The target is a four-helix bundle copper-binding protein from Bacteroidota.

Target sequence: MKNEATEKAILACLSCMRACNWCASECIRMANADHVGCVEKCLDCAAICTMCAEFLSRDSSFGKPVMVLCAEICTACAEECEKHAHHHEHCRICAEACRACAEACRA

Starting antibody Fv, each chain numbered sequentially: VH: QVQLQESGAELVRPGASVKLSCKASGYTFTSYITNWVKQRPGQGLEWIGNINFSDGEANYNQKFKDKATLTVDKSSNTAYIQLSSPTSEDSAVYYCTRKYGNREYWGQGTTLTVSA VL: DIQLTQSPALMSASPGEKVTMTCSASSSLYFMYWYQQKPRSSPKPWIYLTVLLNSGVPARFSGSGSGTSYSLTISSMEAEDAATYYCQQRDQLPRTFGGGTKLELK

Predicted complex (target, then binder):
């Protein structure tokens, strides 16, 4: 029985984890040095979003500190992906998911 | 208050080129991409393409490649769609859409009617 | 192009009924988007990234699905929910929409 804010944060983290792994995979396949920063940020973001969803699902006492870190990492990832969003749909969608997750974690 | 204001309804003759506008106001945007969508009764919604204000680069649905030309004017924060050689099949409502932060905004739509 | 097929094209529901409509994709997708449109109004973003509700969307709405099969569900129909709902994919250009499901109050 999660409240709506916690449930929204869990859903946003899971969507962000999926989007960031997809974006990282696509950027790796492009083999373009300009996207190395995007790969690094997306992998970090996917990892923290996974952890955040797990902690929130269990009502862990560390849920709030993890949400703070998750919001910071998601914001950095969104900023990096936005540099490439005009040419690559996976970057645009990943940035959207990261922004949604950061917003949900800060609420 | 973010707003997308589209140009008013247009009635044109077949073959006469027409240019519709979409002006964004109310905030400095961090997203520079405007999408255009066509809606005909019975045809649903069709994505025409999008355009990036930063470099003027556009992506087109192949279906509209020879019909639509997307341009932008950065100074007025306005996107344009020009329809060449309009026919009755181009009679529709044309929407522009744009993101600001996590939110997607739609203009009110411009009705284009191509008469005989 | 990725084709989206919505079903049913038309449905009715009484207040309080659970409503489920579907959107099928011709290729596997990562995410689905949904719009609500009422007569004489522009489409409103409704559900994004398959499961997330846009601002102002009532909690009775939910989205689900993966791969080629996606759904929009209303847990308990209200009169204001009568509208046409469109699905959209953005995984690949050109972005494409489904044909719509018109939901009427019965």
């Amino acid at each position: 029985m999660k409240n709506e804010a916690t449930e929204k944060a869990i859903l946003a983290c899971l969507s962000c984890m999926r989007a960031c792994n997809w974006c990282a995979s696509e950027c790796i396949r492009m083999a373009n040095a300009d996207h190395v920063g995007c790969v690094e940020k997306c992998l970090d973001c996917a990892a923290i979003c996974t952890m955040c969803a797990e902690f929130l699902s269990r009502d862990s006492s560390f849920g709030k500190p993890v949400m703070v870190l998750c919001a910071e990492i998601c914001t950095a990832c969104a900023e990096e992906c936005e540099k490439h969003a005009h040419h690559h749909e996976h970057c645009r969608i990943c940035a959207e998911a990261c922004r949604a997750c950061a917003e949900a974690c800060r609420a | 208050q973010v707003q997308l204001q589209e140009s008013g309804a247009e009635l044109v003759r077949p073959g006469a080129s027409v240019k519709l506008s979409c002006k964004a106001s109310g905030y400095t945007f961090t997203s520079y991409i405007t999408n255009w969508v066509k809606q005909r009764p019975g045809q649903g919604l069709e994505w025409i393409g999008n355009i990036n204000f930063s470099d003027g680069e556009a992506n087109y649905n192949q279906k509209f490649k020879d019909k639509a030309t997307l341009t932008v004017d950065k100074s007025s924060n306005t996107a344009y769609i020009q329809l060449s050689s309009p026919t009755s099949e181009d009679s529709a409502v044309y929407y522009c859409t744009r993101k600001y932060g996590n939110r997607e905004y739609w203009g009110q739509g411009t009705t284009l009617t191509v008469s005989a | 192009d990725i084709q989206l097929t919505q079903s049913p094209a038309l449905m009715s529901a009484s207040p309080g009924e659970k409503v489920t409509m579907t959107c099928s994709a011709s290729s596997s997708l990562y995410f689905m988007y949904w719009y609500q449109q009422k007569p004489r109004s522009s489409p409103k973003p409704w559900i994004y990234l398959t499961v997330l509700l846009n601002s102002g969307v009532p909690a009775r709405f939910s989205g689900s699905g993966s791969g080629t099969s996606y759904s929009l569900t209303i847990s308990s129909m209200e009169a204001e929910d009568a509208a046409t709902y469109y699905c959209q994919q953005r995984d690949q250009l050109p972005r494409t929409f489904g044909g719509g499901t018109k939901l009427e109050l019965k």

Nothing here has been assayed; all structures and effects on binding are model predictions.

## Round 1: CDR-L2

Light Val51Leu/Leu52Phe is predicted to be strongly unfavorable for binding, and the starting design remains the incumbent. Light Val51 rests against target Leu11, and light Leu52 against target Leu11 and Ala12. Both replacements are hydrophobic but larger, so crowding is possible, though the model cannot place this variant reliably.

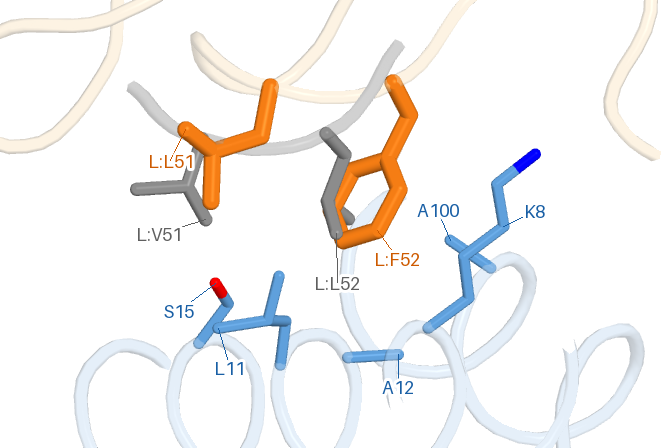
Light Val51Leu/Leu52Phe near target Leu11 and Ala12, with old side chains in gray, new ones in orange and target residues in blue. These views use one predicted model apiece and draw its polar contacts as dashes; only those that persist from model to model count as bonds in the text.

## Round 2: CDR-H2 and CDR-H3

Should the binder carry heavy Glu57Asp/Gly101Ala, its predicted affinity rises, and both changes are kept. Heavy Glu57 touches and hydrogen-bonds to target His87. The shorter Asp57 retains that bond, lies against target His86 and adds a backbone hydrogen bond to it, suggesting a better fit to the histidine pair. Heavy Ala101 makes no lasting contact, but neighboring Asn102 now leans on target Glu96, so either change may contribute.

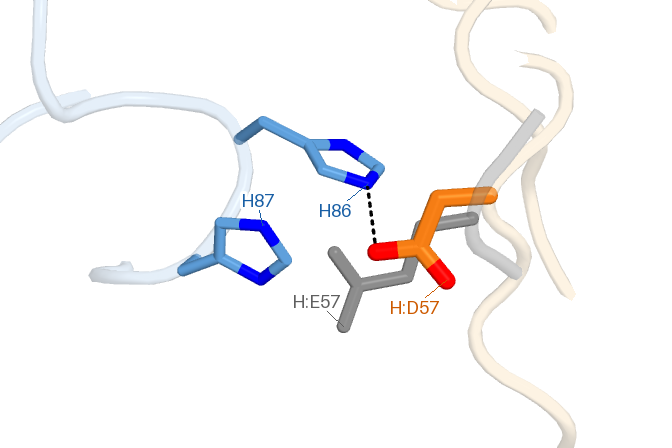
Heavy Glu57Asp beside target His86 and His87.

## Round 3: CDR-H1, CDR-H3, CDR-L1 and CDR-L2

As a result of heavy Ile33Gln/Asn102Trp and light Tyr30Ile/Leu49Tyr, much predicted affinity is lost, and the incumbent stays. Heavy Ile33 sits on target His86, and heavy Asn102 on target Glu96 and Arg99. Light Tyr30 meets target Arg18 and Trp22, while light Leu49 covers target Glu96 and Ala97. The new aromatic rings may be too bulky, but without a dependable pose no single change can be blamed.

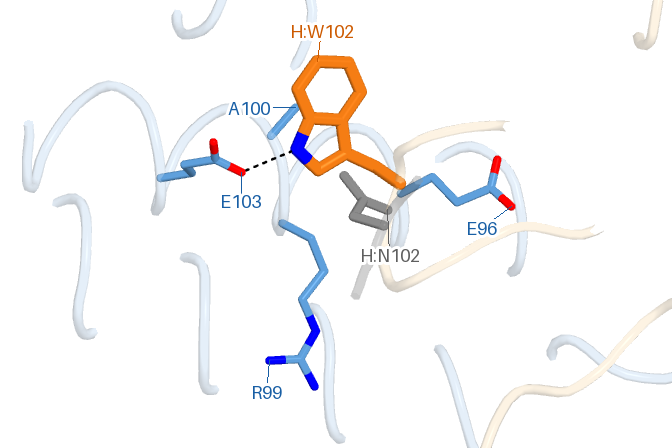
Heavy Asn102Trp with target Glu96, Arg99, Ala100 and Glu103.

## Round 4: CDR-H1

Heavy Ser31Asp/Ile33Asp is favorable in the model and becomes part of the incumbent. Heavy Ile33 offers target His86 only nonpolar contact. Asp33 keeps touching it, hydrogen-bonds to it and forms a salt bridge with target Arg92. A carboxylate suits this polar, basic patch and probably explains the gain. Heavy Asp31, like the serine before it, has no persistent partner here, although its charge could help.

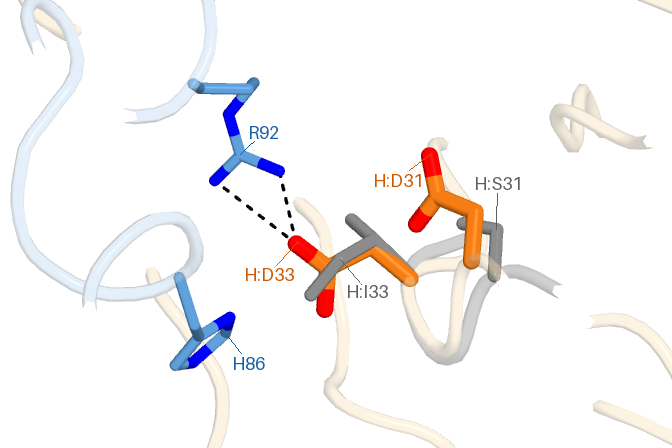
Heavy Ser31Asp/Ile33Asp with target His86 and Arg92.

## Round 5: CDR-H2, CDR-H3, CDR-L1 and CDR-L2

With heavy Asn50Ser/Lys99Arg and light Tyr30Asn/Leu52Phe, the binder's computed affinity falls sharply, so none is kept. The replaced positions largely retain their partners: heavy Arg99 pairs with target Glu96, light Asn30 meets target Arg18 and Trp22, and light Phe52 covers target Leu11 and Ala12. Heavy Ser50 loses only glancing contacts.

Elsewhere, heavy Arg103 loses its salt bridge to target Glu103, light Phe31 leaves target Trp22, and the bonds to target His86 rearrange. The shift may come from Phe52, also present in round 1, but that change is not tested alone.

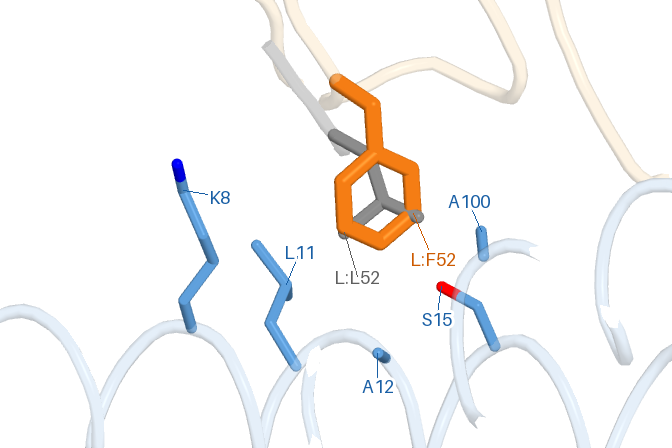
Light Leu52Phe with target Lys8, Leu11, Ala12, Ser15 and Ala100.

## Round 6: CDR-L1 and CDR-L2

Light Tyr33Leu/Leu49Gly brings a large loss of predicted affinity and is discarded. In the incumbent, light Tyr33 lies against target Glu96 and hydrogen-bonds to it, while light Leu49 covers target Glu96 and Ala97. Leucine cannot supply the hydroxyl, and glycine has no side chain to fill the space. Both losses are plausible causes, though the variant's placement is uncertain.

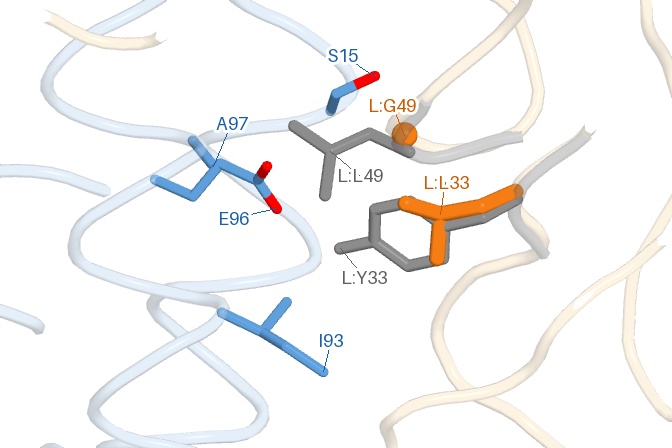
Light Tyr33Leu/Leu49Gly, laid onto the incumbent's pose, near target Ile93, Glu96 and Ala97.

## Round 7: CDR-H3 and CDR-L3

Heavy Arg103Thr with light Arg90Lys has essentially no predicted effect, and the incumbent stands. Heavy Thr103 gives up the salt bridge to target Glu103. Light Lys90 gives up the one to target Glu96 and only grazes target Glu89 and Ile93. These bridges seem dispensable here, perhaps because pairing charges barely repays the cost of taking them from water.

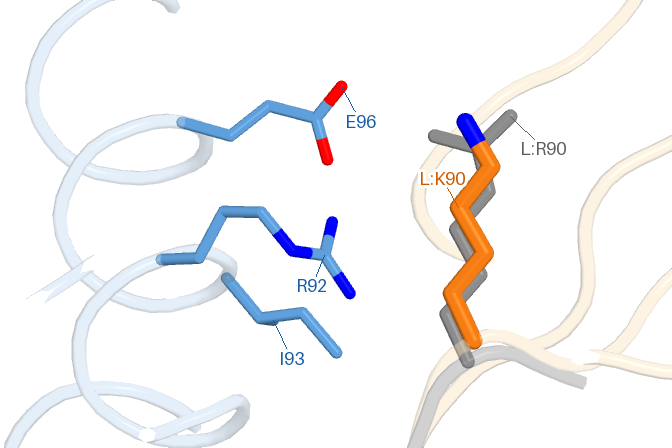
Light Arg90Lys with target Arg92, Ile93 and Glu96.

## Round 8: CDR-H2 and CDR-H3

Should the binder carry heavy Ala58Arg/Lys99Leu, its expected affinity holds about steady, and neither change is adopted. Heavy position 58 merely brushes target His86 as either residue. Heavy Leu99 replaces the lysine's salt bridge to target Glu96 with simple packing. Light Arg90 is still available to balance that glutamate, which may make the lysine's charge redundant.

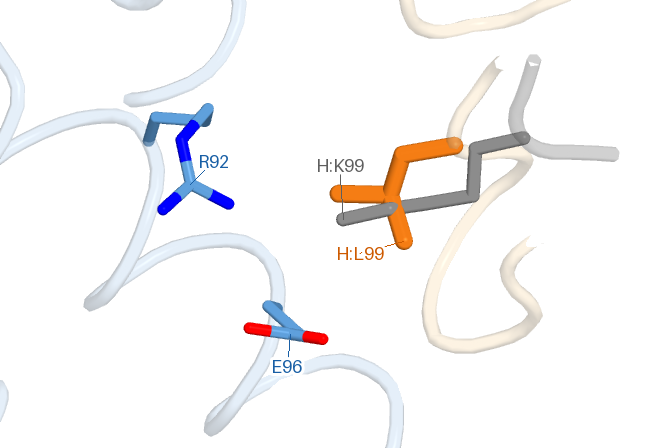
Heavy Lys99Leu with target Arg92 and Glu96.

## Round 9: CDR-L2 and CDR-L3

As a result of light Leu52Thr/Leu93Ser, modelled affinity drops steeply, and the incumbent is retained. Light Thr52 leaves target Leu11 and Ala12 and just skims target Ser15. Light Ser93 hardly reaches target Glu89, on which the leucine rests. The bridge from heavy Arg103 to target Glu103 also opens. Small polar side chains probably leave too much of the leucines' space empty.

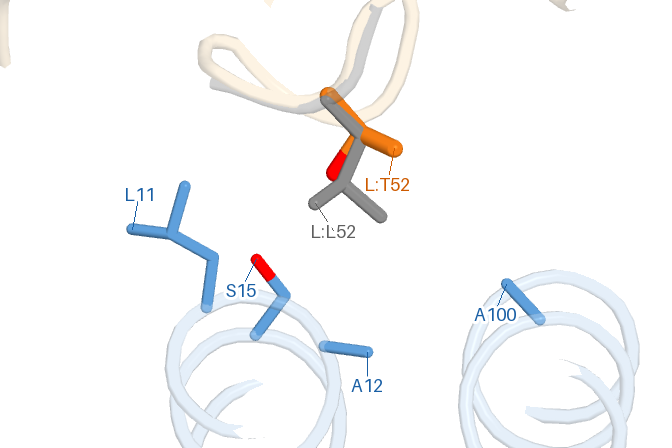
Light Leu52Thr with target Leu11, Ala12, Ser15 and Ala100.

## Round 10: CDR-H1, CDR-H3, CDR-L2 and CDR-L3

Heavy Asp33Ser/Arg103Thr with light Leu52Trp/Arg95Asn is computed to be highly unfavorable and is dropped. No trustworthy pose emerges. Heavy Ser33 cannot reproduce the salt bridge to target Arg92, and light Trp52 puts a large ring by target Leu11 and Ala12. These are likelier causes than heavy Thr103, tolerated in round 7, or light Asn95, which removes a positive charge near target Arg92.

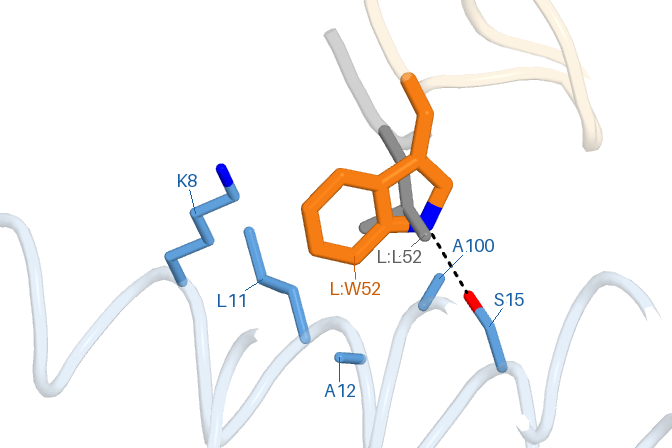
Light Leu52Trp with target Lys8, Leu11, Ala12, Ser15 and Ala100.

## Round 11: CDR-L2 and CDR-L3

With light Leu52Ile/Leu93Phe, the binder's predicted affinity falls, and the leucines stay. Light Ile52 still touches target Ala12 but no longer Leu11. Light Phe93 rests on target Glu89 as the leucine does, gaining no partner. Since isoleucine branches closer to the backbone than leucine, the loss may reflect shape at position 52 more than hydrophobicity.

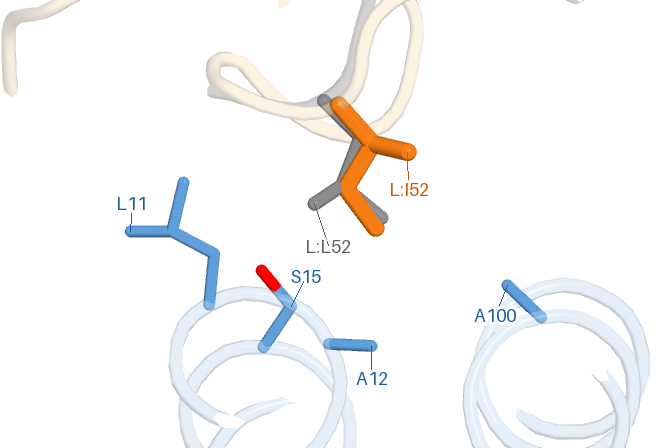
Light Leu52Ile with target Leu11, Ala12, Ser15 and Ala100.

## Round 12: light framework and CDR-L3

Light Tyr48Trp/Leu93Phe costs a great deal of computed affinity and is not carried forward. Light Phe93 now reaches target His87 as well as Glu89. However, light Trp48 keeps only target Glu96, where the tyrosine also covers Ala100. Light Tyr33 and Leu49 stop packing against that glutamate, and heavy Lys99 comes near the like-charged target Arg92. The larger ring at position 48 may unsettle its neighbors.

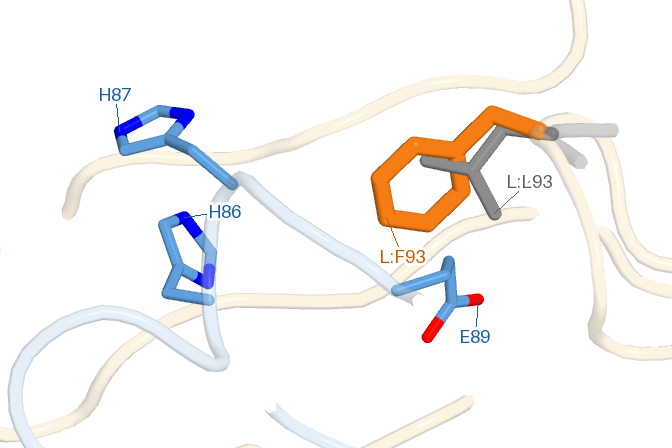
Light Leu93Phe with target His86, His87 and Glu89.

## Round 13: CDR-H1, CDR-H3, CDR-L1 and CDR-L3

Heavy Tyr32Lys/Asn102His with light Tyr30Asn/Arg95Tyr is predicted to favor binding, and all four changes enter the incumbent. Heavy Asn102 touches target Glu96 and Arg99 and bonds to the Glu96 backbone. His102 trades that bond for one to target Glu103 and extends its packing to Ala100 and Glu103. Light Arg95 sits near the like-charged target Arg92, whereas neutral Tyr95 hydrogen-bonds to both Arg92 and Glu89 and rests on the latter.

Light Asn30 preserves the tyrosine's contacts with target Arg18 and Trp22, and heavy position 32 has no stable contact before or after. Wider packing and relieved repulsion are plausible sources of the gain, but neither is isolated.

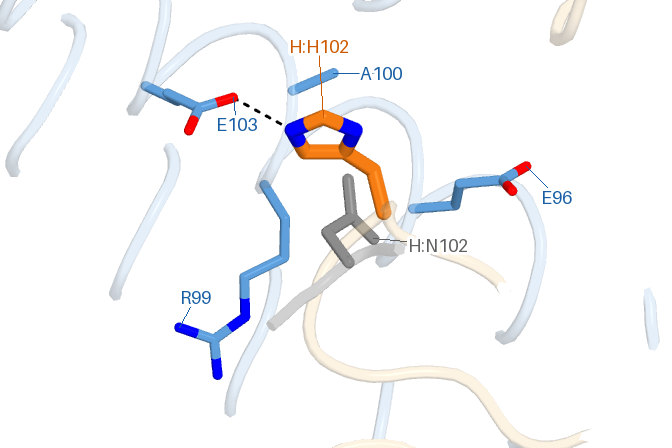
Heavy Asn102His with target Glu96, Arg99, Ala100 and Glu103.

## Round 14: CDR-L1 and CDR-L2

Should the binder carry light Asn30Ile/Leu49Ser, its expected affinity falls a long way, so the incumbent holds. Light Ile30 keeps the backbone bond to target Arg18 and the contact with Trp22, adding packing on Arg18 and Ile93. Light Ser49, though, leaves target Ala97 and only brushes Ser15. Light Tyr33 also stops packing on target Glu96, and heavy His102 on target Arg99. A gap at position 49 could explain this, as in round 6.

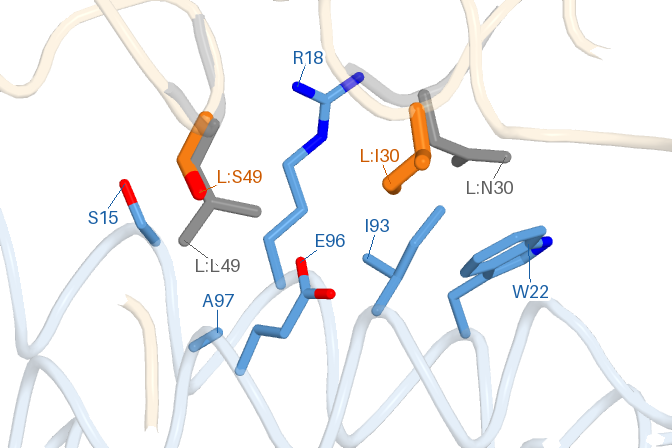
Light Asn30Ile/Leu49Ser near target Ser15, Arg18, Trp22 and Ala97.

## Round 15: CDR-H1, CDR-L1 and CDR-L3

As a result of heavy Asp31Glu/Asp33Trp and light Asn30Met/Tyr95Trp, much modelled affinity is lost, and all are rejected. In the incumbent, heavy Asp31 has joined Asp33 in pairing with target Arg92, and neither replacement does so. Heavy Trp33 touches target His86 without bonding, and heavy Asp57 loses hold of that histidine. Light Trp95 still bonds to target Glu89 but only packs on Arg92, while light Met30 retains the asparagine's partners. Dismantling the polar network around target His86 and Arg92 probably dominates.

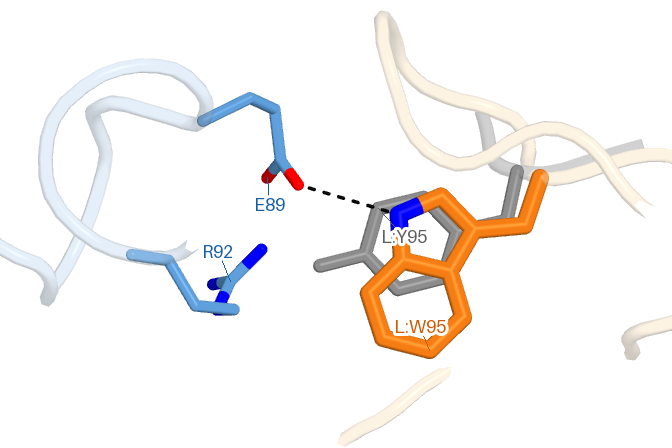
Light Tyr95Trp with target Glu89 and Arg92.

## Round 16: CDR-H1, CDR-L1 and CDR-L3

Heavy Thr30Tyr/Asp33Leu with light Phe31His/Arg90Lys is strongly unfavorable in the prediction, leaving the incumbent in place. Heavy Tyr30 turns fleeting contacts with target Glu82 and Arg99 into packing. Heavy Leu33, however, loses the aspartate's bonds to target His86 and Arg92, and heavy Asp57 loses bonds to target His86 and His87. Light His31 keeps target Ala19, Trp22 and Ile93 but drops Arg18. Light Lys90 swaps the bridge to target Glu96 for a backbone hydrogen bond with Arg92. Since that change is tolerated in round 7, losing heavy Asp33 is a likelier cause.

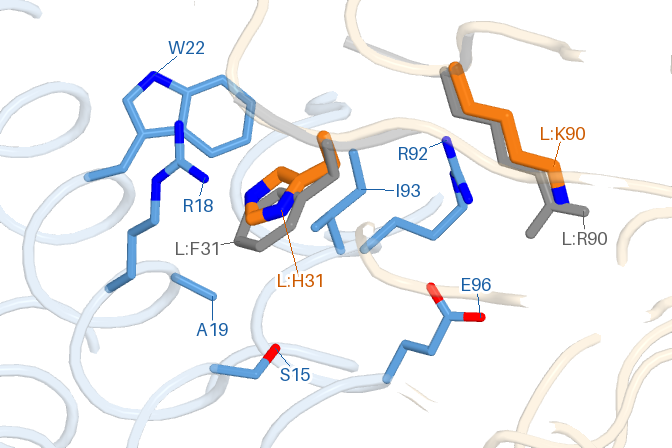
Light Phe31His/Arg90Lys near target Arg18, Trp22, Arg92 and Glu96.

## The resulting design

The best design comes from round 13 and carries heavy Ser31Asp/Tyr32Lys/Ile33Asp/Glu57Asp/Gly101Ala/Asn102His and light Tyr30Asn/Arg95Tyr. It is predicted to bind far better than the start, with a confidently modelled interface.

Final sequence: VH: QVQLQESGAELVRPGASVKLSCKASGYTFTDKDTNWVKQRPGQGLEWIGNINFSDGDANYNQKFKDKATLTVDKSSNTAYIQLSSPTSEDSAVYYCTRKYAHREYWGQGTTLTVSA VL: DIQLTQSPALMSASPGEKVTMTCSASSSLNFMYWYQQKPRSSPKPWIYLTVLLNSGVPARFSGSGSGTSYSLTISSMEAEDAATYYCQQRDQLPYTFGGGTKLELK

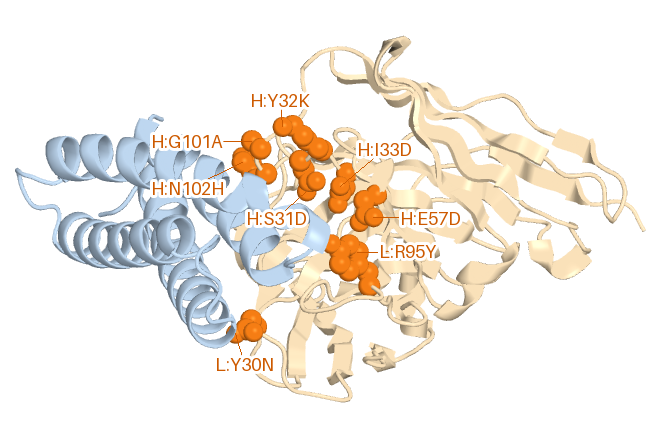
The whole final complex, with the target in pale blue, the binder in pale orange and side chains that differ from the start as orange spheres.

## What this target wants

The predictions favor short acidic side chains facing target His86, His87 and Arg92, supplied by aspartates at heavy 31, 33 and 57. They also favor neutral or polar rings that both pack and hydrogen-bond: light Tyr95 at target Glu89 and Arg92, light Tyr33 at target Glu96, and heavy His102 along the helix from target Glu96 to Glu103. These preferences are inferred from changes made in groups.

The nonpolar contacts appear to depend on close fit. The model prefers light Leu52 on target Leu11 and Ala12, light Leu49 on target Ala97, and light Leu93 on target Glu89. Light Tyr48 covers target Ala100, and light Phe31 lies against target Ala19, Trp22 and Ile93. Every variant that replaces one of these has weaker predicted binding.

The salt bridges from heavy Lys99, heavy Arg103 and light Arg90 look more negotiable, though removing them all together is untested. The predictions argue against shrinking or enlarging the light-chain leucines, giving up the carboxylate at heavy 33, or placing positive charge beside target Arg92.